# A nanobody against methenyltetrahydrofolate cyclohydrolase

The target is methenyltetrahydrofolate cyclohydrolase from Alistipes sp., or possibly one domain of it: MPKSTDAEKVLRTEAIQAATQYATEVPLRTMRVAYSAFDLLEAMAKDGNPNSLSDAGVGALAIRSAVYGAYMNVLINSADLKDLILAGNLTAEAQAIFEKTKEREISITDSIFKILKSRR

The starting binder is a nanobody: QVQLQESGGGLVQPGGSLRLSCAASGRTISDFNMSWFRQAPGKEREFVAVAIWIVDITFYADSVQGRFTVSRDDAKNTVYLQMNSLKPEDTAVYYCAIFDGGPYPPSVYYWGQGTQVTVSS

Predicted structure:
């Protein structure tokens, strides 16, 4: 029996939307994993030698870079989602991680520079 | 929920090598940042290595830099710590840890049970 053009169109749209959701969720997971590394950097820095401070600073900047790039991908992919509640939930979490990453990176690097500049 | 089990510790002479394993179950290790810590008797737990897989960066404590290497095998869901040129100062219980967190909800640290490494003549 022939399939209707409308039924084929619906199936394609559902497949594209599922792929778009997956393509949004992958970079969101990247944001979560990168963000969690701040606590590892803090634990590393508590072992307390000067080279750990430099490593923590480099790590904080790398985390911020990864989170910012992944956030752009969340925004790009979520814009193609037809489910606006789903898109809103994904982007709200991403935005929260983005803002917290900014705060934590600045806090870490400012405190490191303060320490390094005082070592004269 | 994730469970971590370290293995590969033992007694070794100075200058020797060991490879520690940290096998994870319940969740995929590529979804986490991984770290190695150690605790010698009477001392606080100290950082050994951290791997931030997502940005391909690994940091080592100065005391182990150049001697220890972190790697992973995703198929076995296992992280490794290759320890070369071992010294008596490396004697400790070694722990692997992963961190599962974000700003919502609060961060959670998962630790393994530890494996003993003893470097002695």
């Amino acid at each position: 029996m022939p399939k209707s053009t409308d039924a084929e169109k619906v199936l394609r749209t559902e497949a594209i939307q599922a792929a778009t959701q997956y393509a949004t969720e992958v970079p969101l997971r990247t944001m979560r994993v990168a963000y969690s590394a701040f606590d590892l950097l803090e634990a590393m820095a508590k072992d307390g030698n000067p080279n750990s401070l430099s490593d923590a600073g480099v790590g904080a900047l790398a985390i911020r870079s990864a989170v910012y790039g992944a956030y752009m991908n969340v925004l790009i992919n979520s814009a193609d989602l037809k489910d606006l509640i789903l898109a809103g939930n994904l982007t709200a979490e991403a935005q929260a991680i983005f803002e917290k990453t900014k705060e934590r990176e600045i806090s870490i690097t400012d405190s490191i520079f303060k320490i390094l500049k005082s070592r004269r | 929920q994730v469970q971590l089990q370290e293995s590969g510790g033992g007694l070794v002479q100075p200058g020797g090598s060991l490879r520690l394993s940290c096998a994870a179950s319940g969740r995929t290790i590529s979804d986490f940042n991984m770290s190695w810590f150690r605790q010698a008797p009477g001392k606080e737990r100290e950082f050994v290595a951290v791997a931030i897989w997502i940005v391909d960066i690994t940091f080592y404590a100065d005391s182990v830099q150049g001697r220890f290497t972190v790697s992973r095998d995703d198929a076995k869901n296992t992280v490794y710590l290759q320890m070369n040129s071992l010294k008596p100062e490396d004697t400790a219980v070694y722990y692997c840890a992963i961190f599962d967190g974000g700003p919502y909800p609060p961060s959670v640290y998962y630790w393994g049970q530890g494996t003993q490494v003893t470097v002695s003549s």

The site is mostly helical. Binder CDR2 covers a largely nonpolar patch including target Ala37, Leu40, Leu41 and Met44, while CDR1 and CDR3 make polar contacts with target Arg29, Ser36 and Asp39. Structures and effects on binding all come from computation, with nothing measured. Residues are numbered sequentially along each chain, without antibody numbering conventions. Every replacement is in the binder, and each variant is compared with its parent, the best design so far.

1. M34L/I52N alters CDR1 Met34, which grazes target Leu40, and CDR2 Ile52, which rests against target Ala37. The pair is predicted to be damaging and is dropped. No reliable pose emerges. Burying a polar amide against alanine may be costly, although Met34 could also matter as support for the nanobody's fold.

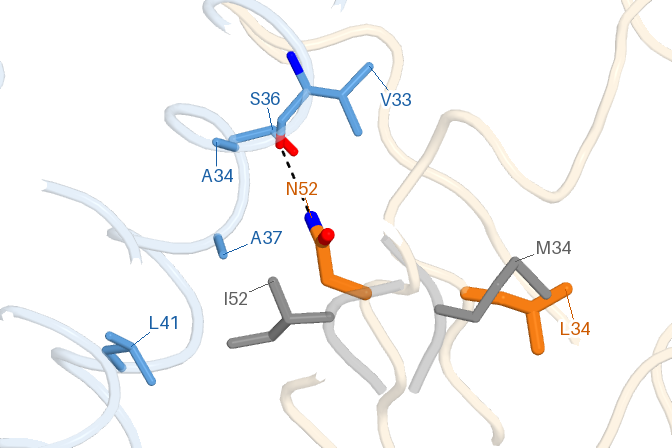
I52N and M34L near target Val33, Ala37 and Leu41, with old side chains gray, new ones orange and target residues blue. In every panel, a dashed line is a polar contact in that particular model; the discussion ignores those that don't recur across predictions.

2. S30T adds a methyl group to CDR1 Ser30, which has no lasting contact with the target. The replacement is predicted to be tolerated, without gain, and the parent stays. Threonine likewise makes no steady contact.

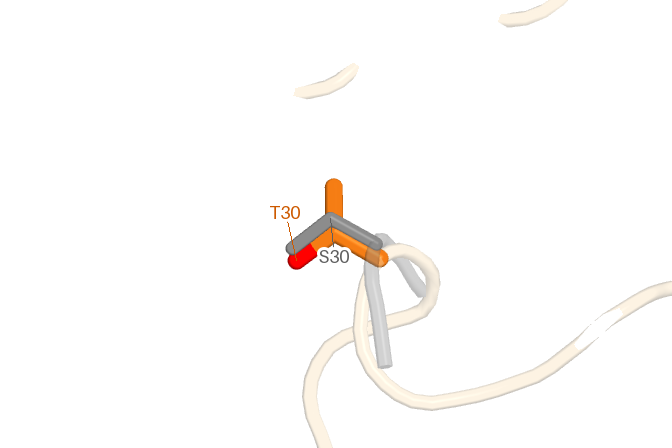
S30T, with no target residue near enough to draw.

3. V55P/G102A replaces CDR2 Val55, which lies against target Ala62, and CDR3 Gly102, which brushes target Tyr35. The variant is expected to reduce affinity and is set aside. Its placement is uncertain. Both replacements restrict backbone freedom, so either might distort its loop.

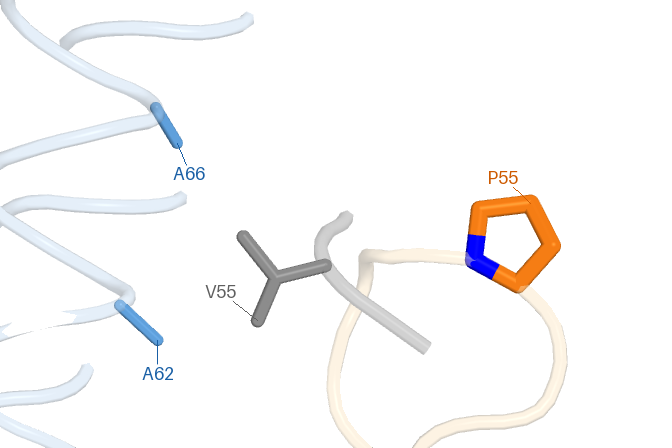
V55P overlaid on the parent's pose, beside target Ala62 and Ala66.

4. V50Y/S107F puts aromatic rings at CDR2 Val50, which contacts target Leu40, and CDR3 Ser107, which hydrogen-bonds to target Asp39. The modelled interface deteriorates sharply, and neither replacement is kept. No dependable pose is found. Tyrosine may crowd Leu40, and phenylalanine has no hydroxyl to offer the aspartate.

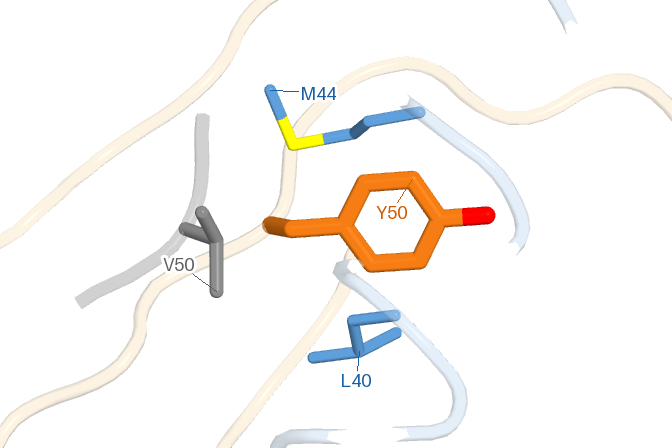
V50Y beside target Leu40 and Met44.

5. P105G exchanges CDR3 Pro105, which makes no steady target contact, for glycine. This is predicted to be advantageous, and the variant becomes the parent. Glycine forms no steady contact either, so the contacts do not explain the gain. A freer backbone may let neighboring residues settle better.

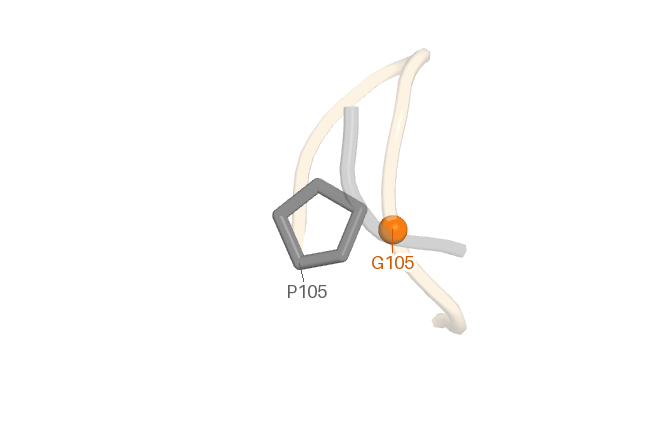
P105G, with no target residue within drawing range.

6. F99E introduces a carboxylate at CDR3 Phe99, whose ring lies on target Leu40. The replacement is expected to reduce affinity, and the parent is retained. Glutamate still touches Leu40 but shows no hydrogen bond to the target. In this setting, it probably gives up nonpolar surface and sheds water without compensation.

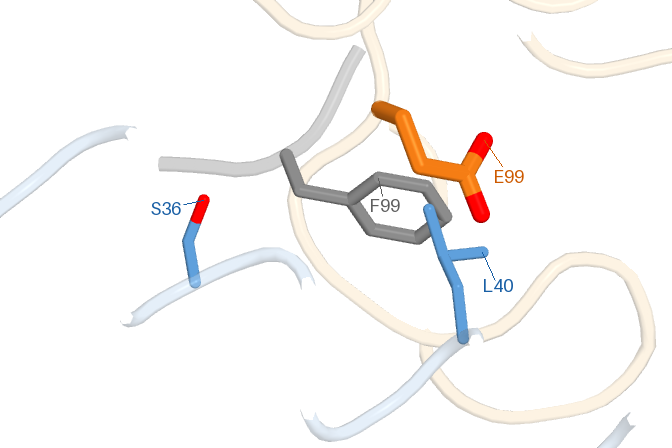
F99E beside target Ser36 and Leu40.

7. N33E/P106R changes CDR1 Asn33, which hydrogen-bonds to target Ser36 and the Val33 backbone and touches Ala37, together with CDR3 Pro106, which has no lasting contact. The modelled interface improves, and both replacements are carried forward. Glu33 merely leans on target Val33, and Arg106 finds no steady partner, but the pose shifts. Binder Pro103 leaves target Tyr35, Ile97 and Lys100, while binder Tyr104 gains packing and a backbone hydrogen bond with target Glu93. This reseating of CDR3 may underlie the gain, though the variant does not separate the two replacements.

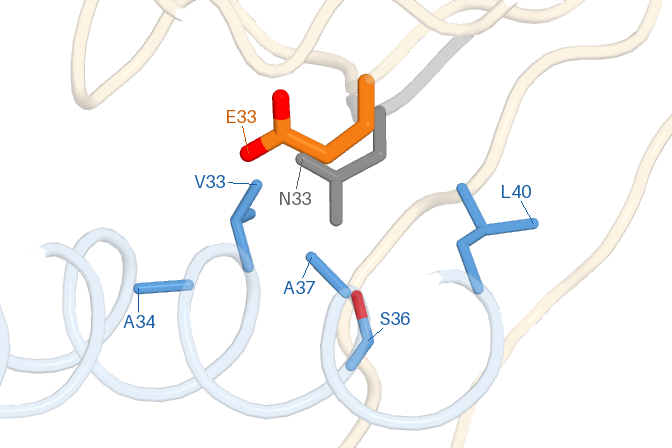
N33E among target Val33, Ser36, Ala37 and Leu40.

8. Y104N shortens CDR3 Tyr104, which packs against target Glu93 and Ala96 and bonds to Glu93 through its backbone. The replacement is predicted to be severely damaging and is discarded. Asparagine only skims those residues, and the hydrogen bond disappears. The broad ring probably both covers this helix and holds the binder's backbone in bonding position.

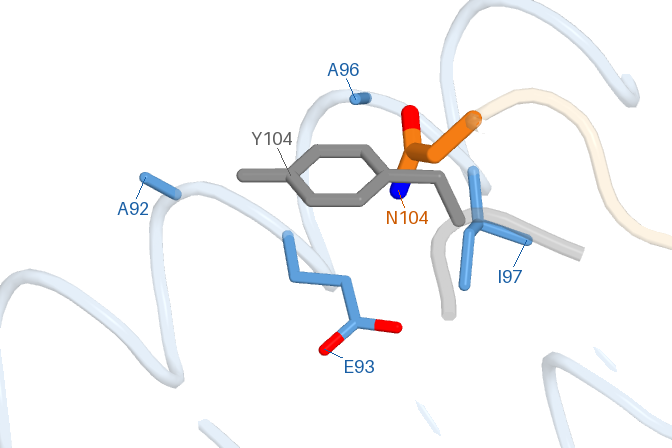
Y104N facing target Ala92, Glu93, Ala96 and Ile97.

9. E33N/F99E restores asparagine at binder position 33, where glutamate touches target Val33, and again replaces Phe99, which contacts target Leu40. The combination is expected to enhance affinity and becomes the parent. Asn33 regains its bond to the Val33 backbone, and Glu99 now hydrogen-bonds to target Ser36 while packing against it and Leu40. This sequence differs from variant 6 only by P106R, so arginine is favored over proline in this background. It may arrange CDR3 so that the carboxylate finds a partner, or help offset its charge.

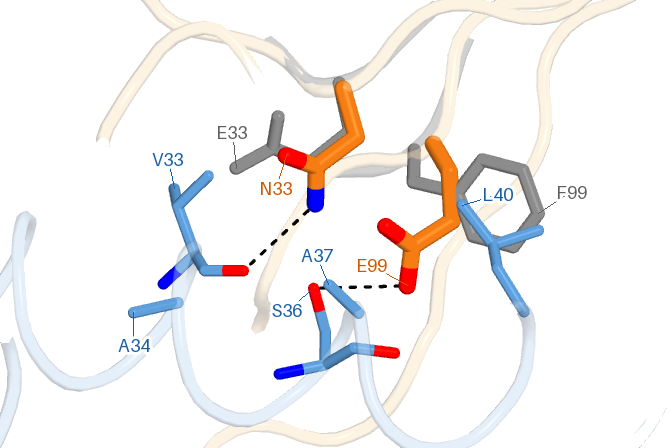
F99E and E33N near target Val33, Ser36, Ala37 and Leu40.

10. S30T is applied to the new parent, in which Ser30 still lacks a steady target contact. Predicted affinity is essentially unchanged, and serine is kept. Threonine gains no partner. Elsewhere, binder Ile54 loses its packing with target Val33, and binder Glu99 its packing with Leu40, at no evident cost.

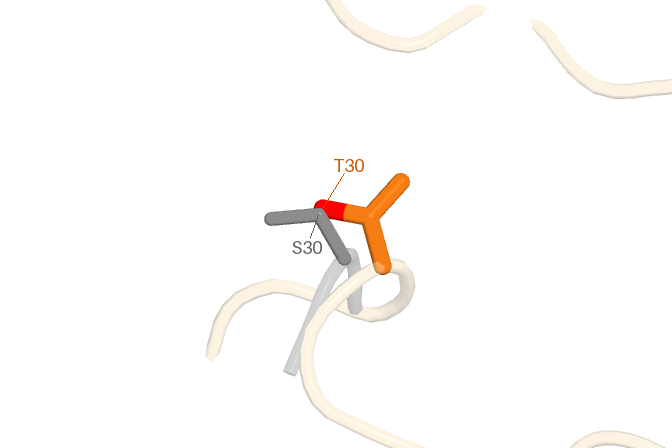
S30T, with no target residue close enough to show.

11. F59Y/E99Y places tyrosines at CDR2 Phe59, which lies against target Leu41, Met44 and Asp55, and at Glu99, which engages target Ser36 and Leu40. The modelled interface deteriorates, so the parent stands. The nanobody adopts a different pose: Tyr59 meets target Ala92 and Ala96 and bonds to the Ala96 backbone, while Tyr99 bonds to target Glu25 and touches Leu86, Asn89 and Leu90. The relocation suggests that at least one tyrosine fits the original site poorly.

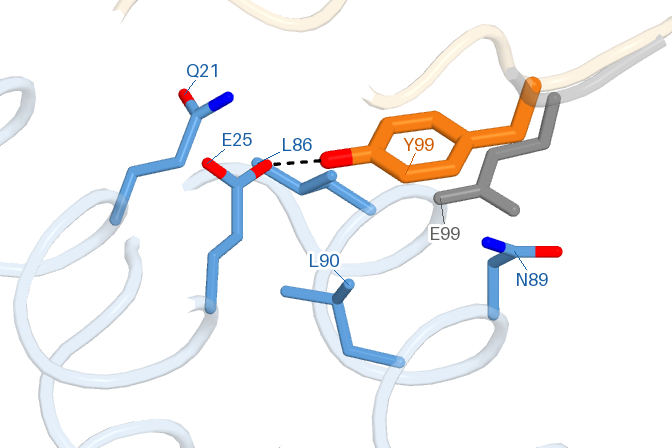
E99Y near target Glu25, Leu86, Asn89 and Leu90, with the parent overlaid on the variant's pose.

12. I54T/I57R makes CDR2 more polar at Ile54, which covers target Thr30, Val33 and Ala34, and Ile57, which lightly touches target Val58, Gly59 and Ala62. The pair is expected to reduce affinity greatly and is not adopted. The model cannot place the nanobody with confidence. Threonine offers less nonpolar surface, and arginine brings a bulky charge toward uncharged residues. Either could be responsible.

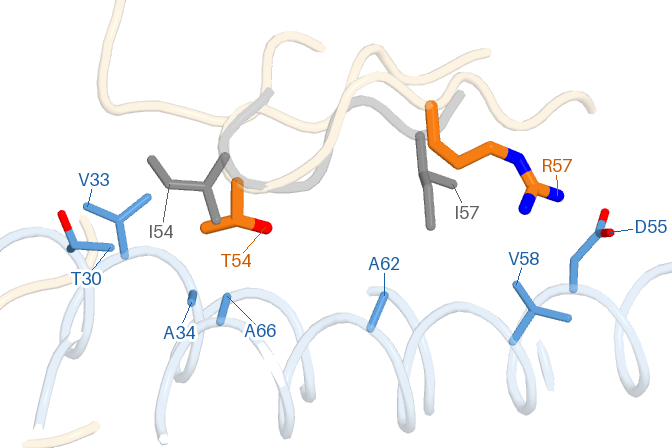
I54T and I57R overlaid on the parent's pose, near target Thr30, Val33, Ala34, Val58 and Ala62.

13. V50A/F59Y trims Val50, which rests on target Leu40, and adds a hydroxyl to Phe59, which contacts target Leu41, Met44 and Asp55. The predicted damage is large, and the parent remains. No convincing pose results. Alanine may leave a gap, and the hydroxyl may lack room. Both variants containing F59Y fare worse, but neither tests it alone.

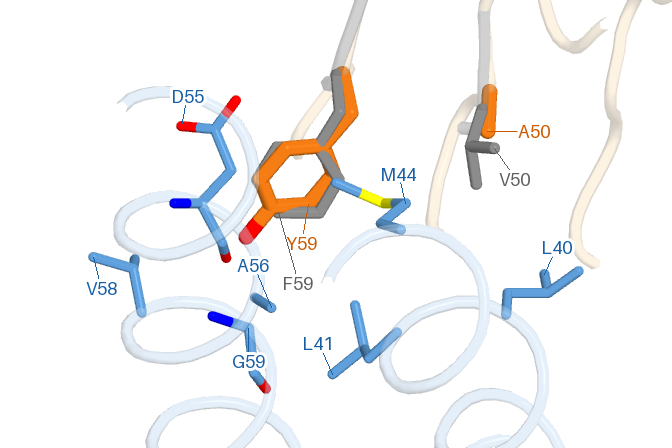
F59Y and V50A overlaid on the parent's pose, near target Leu40, Leu41, Met44 and Asp55.

14. N33Y/Y104G enlarges Asn33, which bonds to the target Val33 backbone, and removes the side chain of Tyr104, which engages target Glu93 and Ala96. The modelled interface deteriorates badly, and the variant is dropped. Its binding geometry is unresolved. Judging from variant 8, loss of the Tyr104 ring could suffice, which leaves the effect of Tyr33 unknown.

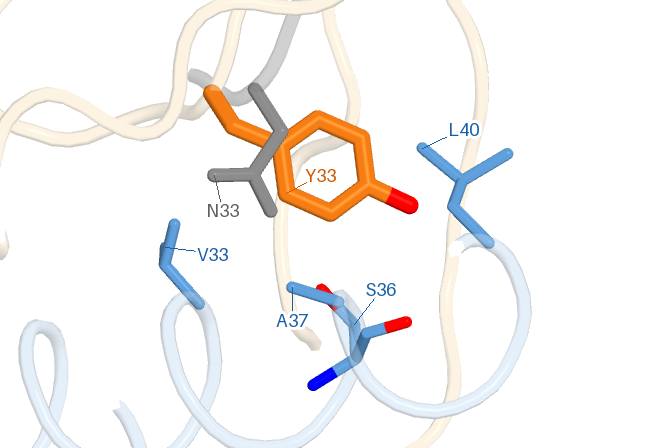
N33Y beside target Val33, Ser36, Ala37 and Leu40.

15. S35Q lengthens CDR1 Ser35, which just reaches target Leu40. The replacement is predicted to be tolerated but brings no advantage, so serine stays. Glutamine packs against Leu40, and the extra contact may be offset by partial burial of its amide.

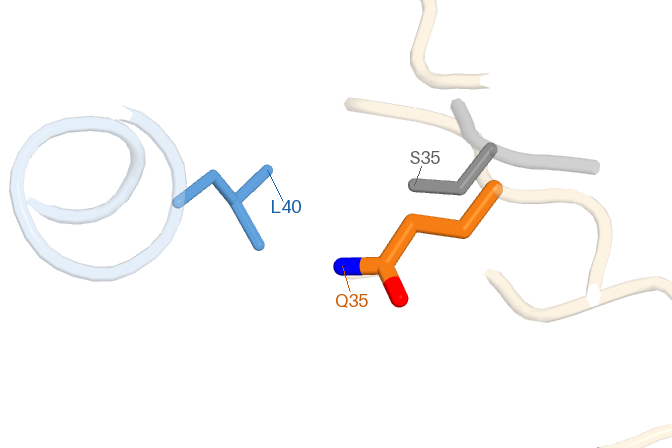
S35Q beside target Leu40.

16. N33S/F59D shortens Asn33, the partner of the target Val33 backbone, and puts a charge at Phe59, which packs against target Leu41, Met44 and Asp55. A steep loss of affinity is expected, and the parent is kept. No trustworthy pose is obtained. Aspartate would leave nonpolar surface uncovered and could repel Asp55, while serine may be too short to reach Val33.

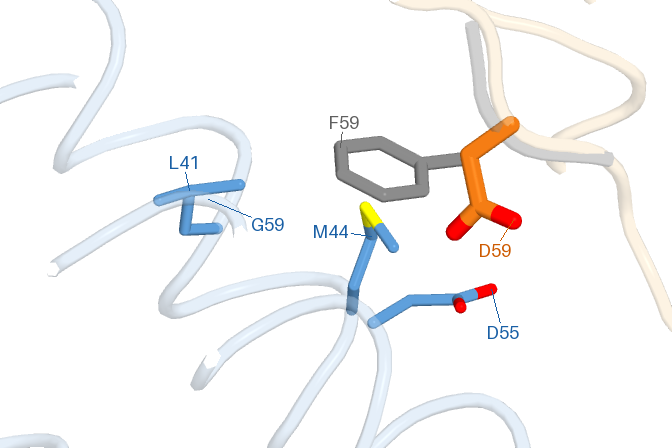
F59D overlaid on the parent's pose, near target Leu41, Met44, Asp55 and Gly59.

The best design overall is variant 9, which carries F99E/P105G/P106R relative to the start: QVQLQESGGGLVQPGGSLRLSCAASGRTISDFNMSWFRQAPGKEREFVAVAIWIVDITFYADSVQGRFTVSRDDAKNTVYLQMNSLKPEDTAVYYCAIEDGGPYGRSVYYWGQGTQVTVSS

It is predicted to bind far better than the starting nanobody, although confidence in its modelled interface is only moderate.

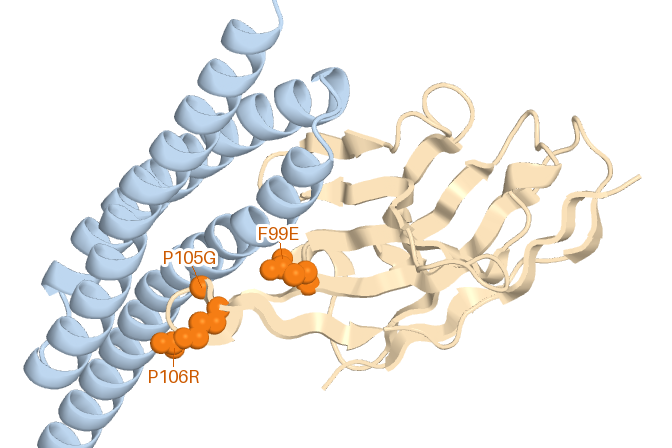
The final complex, with the target pale blue, the binder pale orange and side chains that differ from the start as orange spheres.

The predictions favor a nonpolar CDR2 face on this target: binder Val50 on Leu40, Ile52 on Ala37 and Leu41, Ile54 on Thr30, Val33 and Ala34, Val55 on Ala62, and Phe59 on Leu41 and Met44. Variants that add polarity or change the shape here fare worse, though all carry paired replacements. The clearest single requirement is a large side chain, here tyrosine, at binder position 104 against target Glu93 and Ala96.

Beside this face, the final model favors polar groups with partners: binder Asn33 with the target Val33 backbone, Glu99 with Ser36, Ser107 with Asp39, and Asp100 in a salt bridge with Arg29. Binder Arg27 also lies near target Arg29, an untested possible repulsion. Gly105 and Arg106 are preferred to the original prolines despite making no steady contact, and Glu99 is favored only in a design containing Arg106. The replacements tried at binder positions 30 and 35 make little difference. The predictions argue against shrinking Tyr104, adding polar or charged groups to the CDR2 face, and placing a carboxylate against Leu40 without a hydrogen-bond partner.